# Reading a nanobody interface on an acidic, loop-built target site

The site here is a run of loops, which poses a mixed chemical problem. Acidic side chains (Glu90, Asp99, Asp104, Asp107) sit among greasy ones (Val91, Ile100, Ile101, Val102, Leu106), with two lysines, Lys96 and Lys103, in between. A binder has to answer charge, grease and exposed backbone all at once.

The target is a DUF1667 domain-containing protein from bacteria, and the binder is a nanobody, numbered sequentially along its chain. Every structure and every verdict below is computed from predicted interface quality, with no experiment behind it.

Target sequence: MNEAKTLTCIVCPIGCTIDIKKENNGFMINGNKCKRGEKYAIEELTAPKRIVTTTVKVNNSVHPVVSVKTSEPVPKEKIFDIMEVISNTEVTAPVKIGDIIVKDILDTGVDIVATRNAKEI

Starting nanobody: QVQLQESGGGLVQAGGSLRLSCAASGRPSIINSWGWFRQAPGKEREFVTAIWRNNGRTNYADSVKGRFTISRDNAKNTAYLQMNSLKPEDTAVYYCAGSRVIGYGREKYFAYWGQGTQVTVSS

The two are predicted to dock like this:
Amino acid sequence: MNEAKTLTCIVCPIGCTIDIKKENNGFMINGNKCKRGEKYAIEELTAPKRIVTTTVKVNNSVHPVVSVKTSEPVPKEKIFDIMEVISNTEVTAPVKIGDIIVKDILDTGVDIVATRNAKEI
Amino acid sequence: QVQLQESGGGLVQAGGSLRLSCAASGRPSIINSWGWFRQAPGKEREFVTAIWRNNGRTNYADSVKGRFTISRDNAKNTAYLQMNSLKPEDTAVYYCAGSRVIGYGREKYFAYWGQGTQVTVSS
């Protein structure tokens, strides 16, 4: 079952209110003022993706956590599960910016990478 | 998704050496760290050592430091455990493990496990 959505377009400062509903052979789109808003609404309805930023527990460092992010946007519906994997993840210092903490998380092809250094004590 | 196969176990006299191998198949590229664990009769499985795939960083349990060396060959998707100066206390089933995460020493971070290989050290 495909649901209808009301969205605020973020492509430009106008911020159109767009109504979109998936039909059997396409989409019903109303409220957009440009083709880019149309594309945004379709993508948001059908395959929303987000960069995830969070922290990972660090042992043997003055700081208890290190910041991490996904290397690419991940499907929005996978974010909760990704956060659960990361919350159960633990690393030992030293950690360098760019270090891969989790490779190919949840079969997404996306890595979790460190965005800060964490020095060893 | 990932299959791990240990080899190289056996019977050895105290003071001797063995080298264990662990070959990965299926989707071995998802392994970000390799680990070795062991379980002696009547004891809980314990951490022995781990190595990061990308930078080769290692961690060892205190009981094996200086005697055991973990290595890996990324091109062959294989990890190795060189065990020197073996003691009767090292007698156990040794398990190879693989993980997408790099949290050393935590069994819960290792999702892929081999069947185990017996190492017996006689006095």

The model does not settle on one trustworthy placement for this starting binder, so its individual contacts can't be read. "The template" means the best design so far, and each variant is built on it.

## 1. Y109H

Y109H — effect: predicted neutral for binding. The template stays as it was.

Position 109 is in the binder's CDR3. The replacement trades a large phenol ring for a smaller, more polar imidazole. Neither version gives a placement firm enough to assign contacts. Both side chains are aromatic and can hydrogen-bond, which may be why little changes.

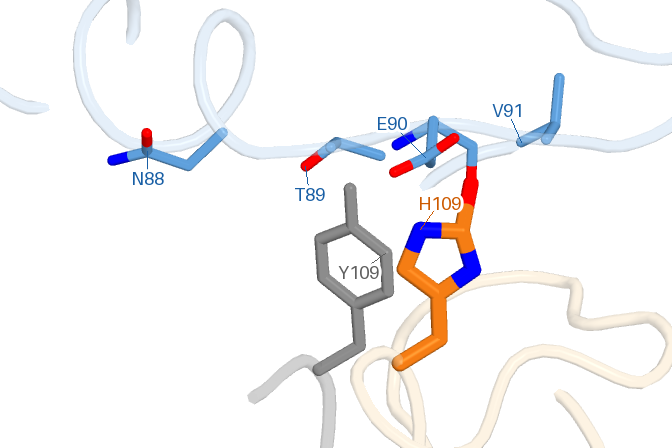
Close-up of Y109H (old side chain gray, new one orange) near the target's Asn88, Thr89, Glu90 and Val91 (blue). These views use one predicted model apiece and draw its polar contacts as dashes; a bond that most other predictions lack is treated as absent in the text.

## 2. N32F

Given N32F, the variant is expected to fall short of the template in binding the target, so the replacement is dropped.

Asn32 is in the binder's CDR1. Phe swaps its compact, polar amide for a bulky hydrophobic ring. The pose is unsettled before and after, so no specific lost contact can be named. Losing the amide's hydrogen-bonding ability is a plausible cost.

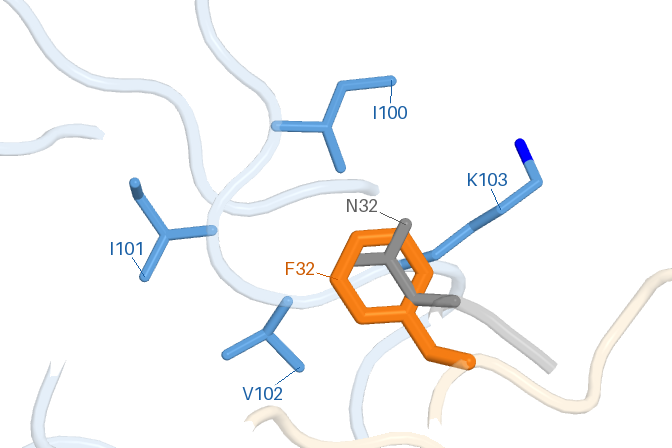
Close-up of N32F with the target's Ile100, Ile101, Val102 and Lys103.

## 3. R100H/R106W

With R100H/R106W in place, the binder is predicted to underperform the template, which is kept.

Both positions are in CDR3, and both lose an arginine. The model can't place either the old or the new side chains reliably. His100 is shorter than Arg and mostly uncharged, so it is probably a weaker partner for an acid-rich site. With two replacements made together, the blame can't be divided.

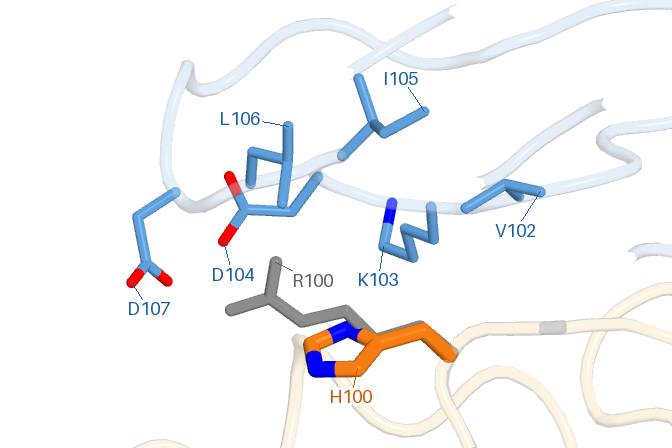
Close-up of R100H with the target's Val102 to Asp107.

## 4. S29Q/R57V

S29Q/R57V is predicted to make the binder bind the target worse. Neither replacement is kept.

Residue 29 is in CDR1 and residue 57 in CDR2. Ser to Gln lengthens a polar side chain, while Arg to Val removes both charge and polarity. No dependable contacts are available on either side of the comparison. The loss of polarity at 57 may hurt, but the pair doesn't isolate it.

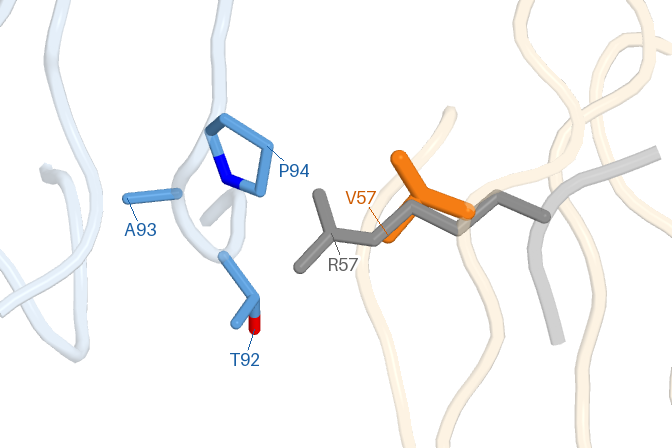
Close-up of R57V with the target's Thr92, Ala93 and Pro94.

## 5. R57N

R57N — effect: predicted neutral for binding. The template still carries Arg57.

This variant tests CDR2 position 57 alone. Asn gives up the positive charge and much of the length but remains polar, which may be why it holds level. The binding pose remains uncertain in both versions, so this says little about what Arg57 would do in a well-defined interface.

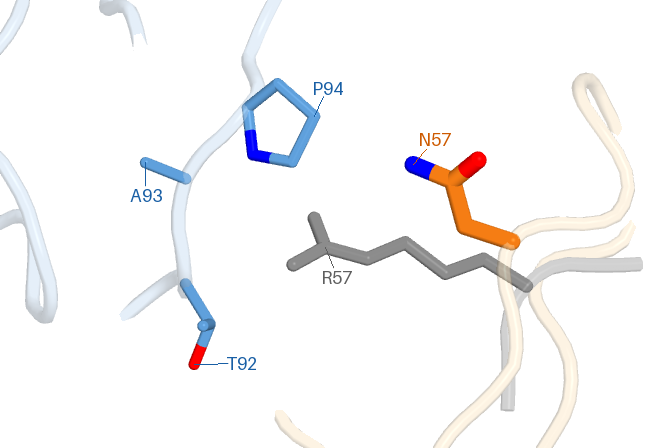
Close-up of R57N with the target's Thr92, Ala93 and Pro94.

## 6. I30N/R100P

Given I30N/R100P, the variant is expected to fall short of the template in binding the target. Both replacements are discarded.

In CDR1, a greasy Ile becomes a polar Asn. In CDR3, a long, charged Arg becomes a rigid, uncharged Pro. No trusted contacts exist for either version. Proline can't offer the acidic target residues a positive charge, a likely handicap, though I30N could share the responsibility.

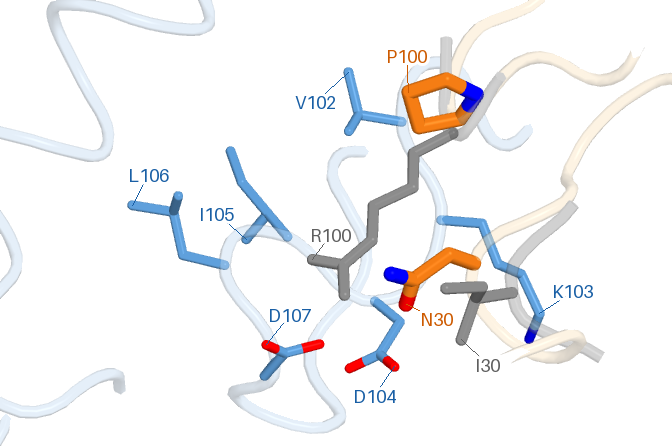
Close-up of I30N/R100P with the target's Val102 to Asp107.

## 7. R100A/Y109N

With R100A/Y109N in place, the binder is predicted to underperform the template, so nothing carries over.

Both changes are in CDR3. Ala cuts Arg100 back to a small, neutral stub, and Asn replaces the Tyr109 ring with a short amide. The model still offers no reliable contact map. Loss of the charge at 100 is a reasonable suspect, but the two replacements are not separated.

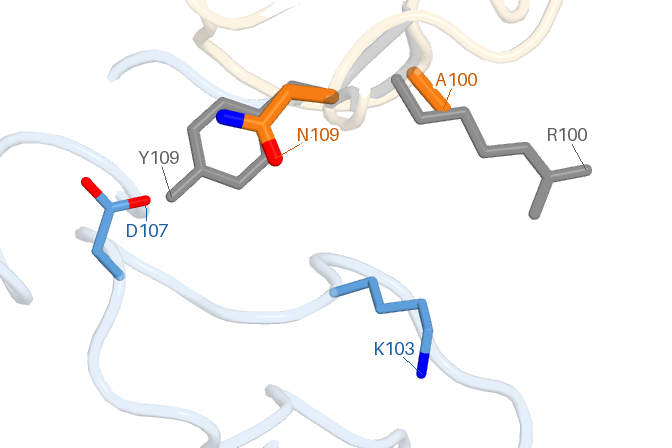
Close-up of R100A/Y109N, the old binder laid onto the new pose, with the target's Lys103 and Asp107.

## 8. I102R/R106Y

I102R/R106Y is predicted to make the binder bind the target worse. The template keeps Ile102 and Arg106.

Here CDR3 loses a hydrophobic side chain at 102 and gains a long, charged one, while 106 goes from charged to aromatic. Contacts can't be assigned before or after. Arg102 would fit poorly against the greasy parts of the site, which may contribute, but R106Y changes at the same time.

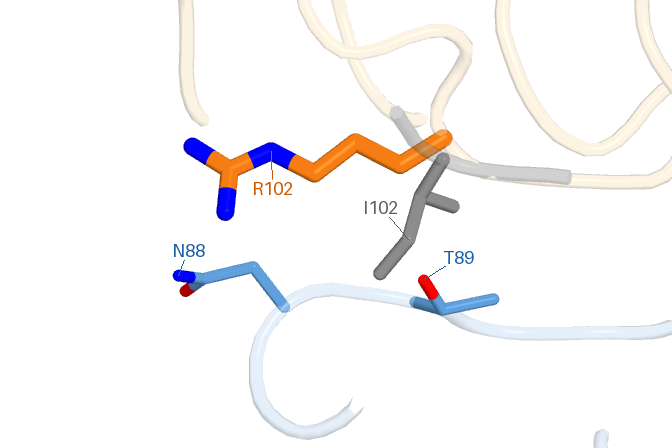
Close-up of I102R, the old binder laid onto the new pose, with the target's Asn88 and Thr89.

## 9. I30L

I30L — effect: predicted neutral for binding. Ile30 stays in the template.

This is a conservative swap in CDR1: Leu is as large and as hydrophobic as Ile and differs only in branching. That similarity probably explains the level result. The placement is as uncertain as before, so the model identifies no particular partner.

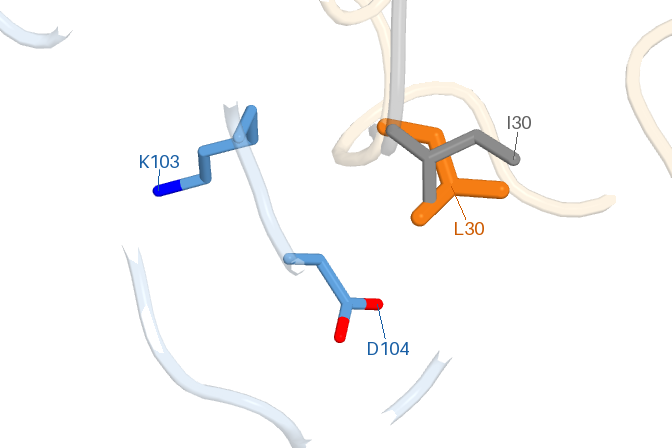
Close-up of I30L with the target's Lys103 and Asp104.

## 10. R106D/Y109H

Given R106D/Y109H, the variant is expected to surpass the template in binding the target. Both replacements are carried forward.

The model now gives a readable pose. In CDR3, the His109 side chain hydrogen-bonds to the backbone of the target's Glu90 and also rests against that residue. Asp106 makes no lasting contact with the target. Y109H alone was level, so the gain appears only with R106D present. R106D was not tried alone, and the contacts don't show what it adds.

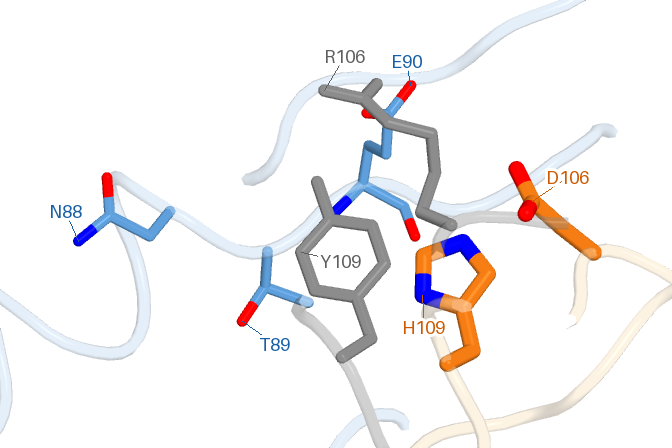
Close-up of R106D/Y109H with the target's Asn88, Thr89 and Glu90.

## 11. R100H/Y104M

With R100H/Y104M in place, the binder is predicted to underperform the template by a wide margin. Both are rejected.

In the template, binder Arg100 is busy: it packs against Val102, forms a salt bridge with Asp107, and its side chain hydrogen-bonds to the backbone of Asp104. Its own backbone also bonds to that of Lys103. Tyr104 packs against Thr92. In the variant, the confident pose is gone. His is a shorter, weaker partner for Asp107, a likely part of the loss, though Y104M may matter too.

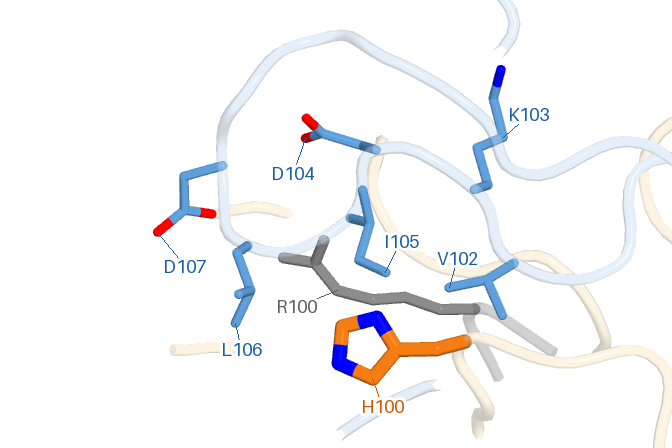
Close-up of R100H with the target's Val102 to Asp107.

## 12. N55E

N55E is predicted to make the binder bind the target worse. Asn55 remains.

In the template, this CDR2 residue only grazes the target's Asp99. Glu adds length and a negative charge, and the model no longer finds a dependable pose. Repulsion between Glu55 and Asp99 is the simplest inference: like charges are being brought together.

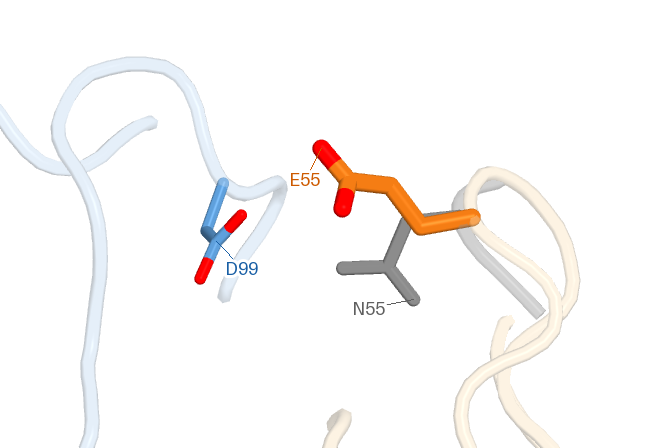
Close-up of N55E, the variant laid onto the earlier design's pose, with the target's Asp99.

## 13. W52I

W52I — effect: predicted strongly favorable for binding. Ile52 joins the template.

Trp52, in CDR2, makes only marginal contact with the target's Asp99, and Ile52 makes no stable contact at all. Elsewhere, the Tyr104 side chain gains a hydrogen bond to the backbone of Pro94, while His109 stops packing against Glu90. That modest exchange doesn't account for so large a gain. Removing a bulky side chain may let the loops sit better, but this is only an inference.

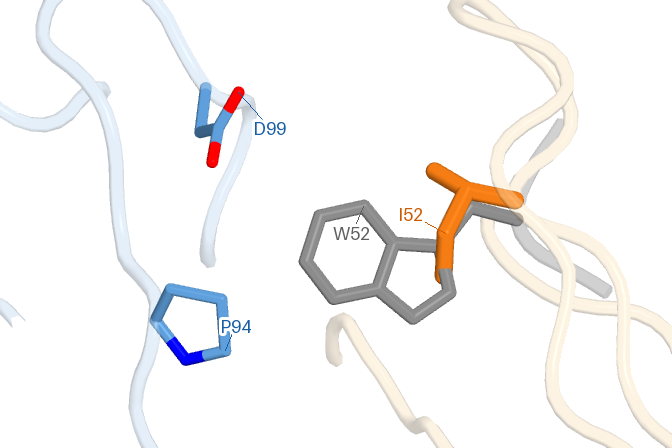
Close-up of W52I with the target's Pro94 and Asp99.

## 14. N32V

Given N32V, the variant is expected to fall far short of the template in binding the target. Asn32 is retained.

Now the role of this CDR1 residue is visible. Its side chain hydrogen-bonds to the backbone of the target's Ile100 and packs against Ile100 and Lys103. With Val, the pose is no longer reliable. Val is compact, but its side chain can't hydrogen-bond, which probably explains much of the drop and agrees with the weaker N32F result.

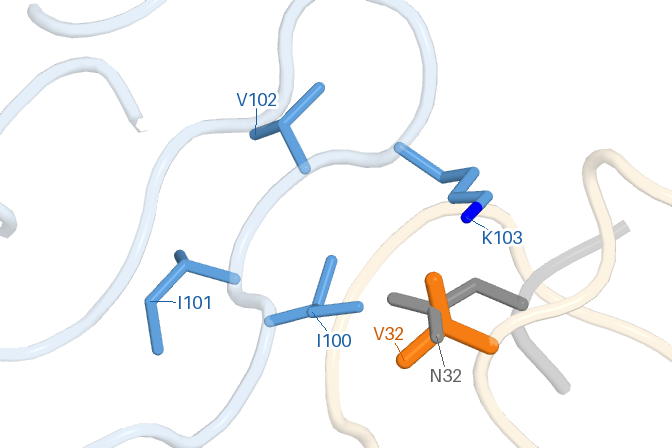
Close-up of N32V with the target's Ile100, Ile101, Val102 and Lys103.

## 15. N32S/R100Y

With N32S/R100Y in place, the binder is predicted to underperform the template by a wide margin. Neither is adopted.

Asn32 has the contacts just described. Arg100 packs against Val102 and Lys103, pairs with Asp107, and its side chain hydrogen-bonds to the backbones of Lys103 and Asp104. The variant has no pose to trust. Tyr100 has no positive charge for Asp107, a probable cost. Ser32 is polar but shorter than Asn, and its share can't be separated.

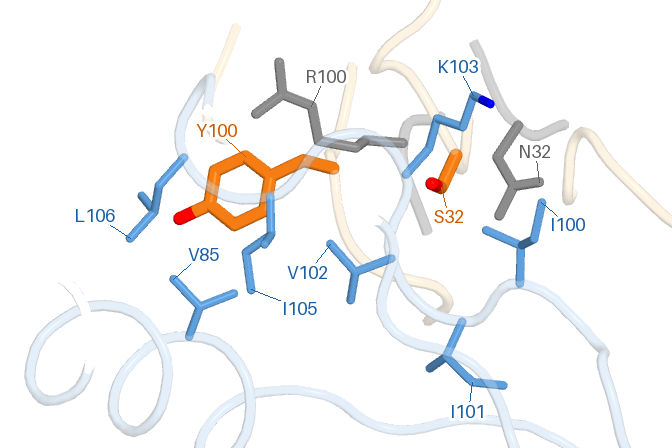
Close-up of N32S/R100Y with the target's Val85, Ile100 to Lys103, Ile105 and Leu106.

## 16. G103T

G103T is predicted to make the binder bind the target better. Thr103 enters the template.

Position 103 lies in CDR3, yet neither Gly nor Thr makes a lasting contact with the target. The listed contacts therefore don't explain the gain. Thr has a side chain where Gly has none, so an indirect effect on the loop is possible but unproven.

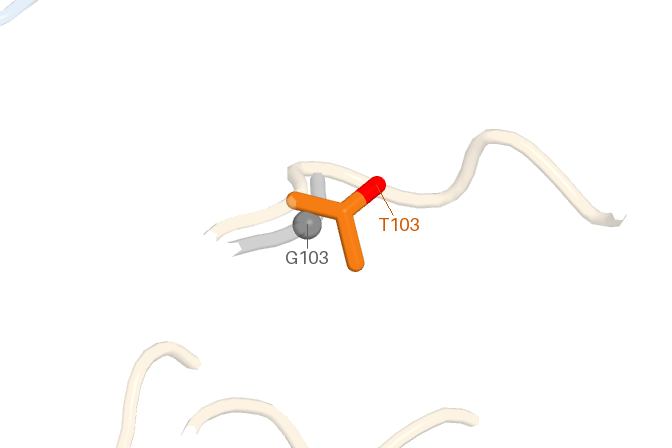
Close-up of G103T, with no target residue close enough to be drawn.

## The best design and what this target wants

The overall best design carries W52I, G103T, R106D and Y109H, and is predicted to bind far better than the start.

Final nanobody: QVQLQESGGGLVQAGGSLRLSCAASGRPSIINSWGWFRQAPGKEREFVTAIIRNNGRTNYADSVKGRFTISRDNAKNTAYLQMNSLKPEDTAVYYCAGSRVITYGDEKHFAYWGQGTQVTVSS

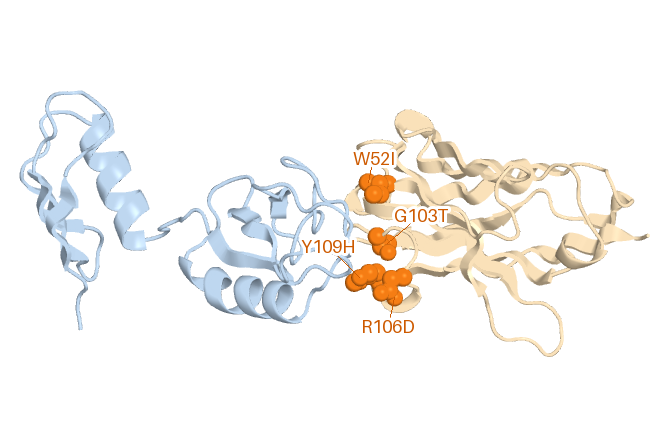
The whole final complex, target pale blue and binder pale orange, with the side chains that differ from the start as orange spheres.

The predictions favor positive charge facing the acids. In the final model, binder Arg100 pairs with Asp107, Arg27 with Asp104 and Asp107, Arg57 with Asp99, and Lys108 with Glu90. Position 100 has the most consistent support: His, Pro, Ala and Tyr all accompany losses, though always alongside a second replacement. Arg57 is less certain, since Asn held level before the pose settled. Arg27 and Lys108 were never varied.

At position 32, they favor a compact side chain that can hydrogen-bond to the backbone of Ile100. Phe and Val each do worse alone, and Ser does so alongside R100Y. At 109, His reaches the backbone of Glu90, but its benefit appears only together with Asp106. Tyr104 bonds to the backbone of Pro94 and packs there.

Grease suits position 102, where Ile packs against Val91 and Ile101, and position 30, where Ile and Leu are interchangeable. At 52, Ile is strongly preferred to Trp, and at 103 Thr to Gly, though neither touches the target steadily.

What to avoid is extra negative charge near Asp99, as N55E suggests; Asn55 hydrogen-bonds to Asp99 in the final model. Asp106 is a caution: it arrived with a gain, yet lies near Glu90, which has the same charge. Testing it separately would show whether it helps.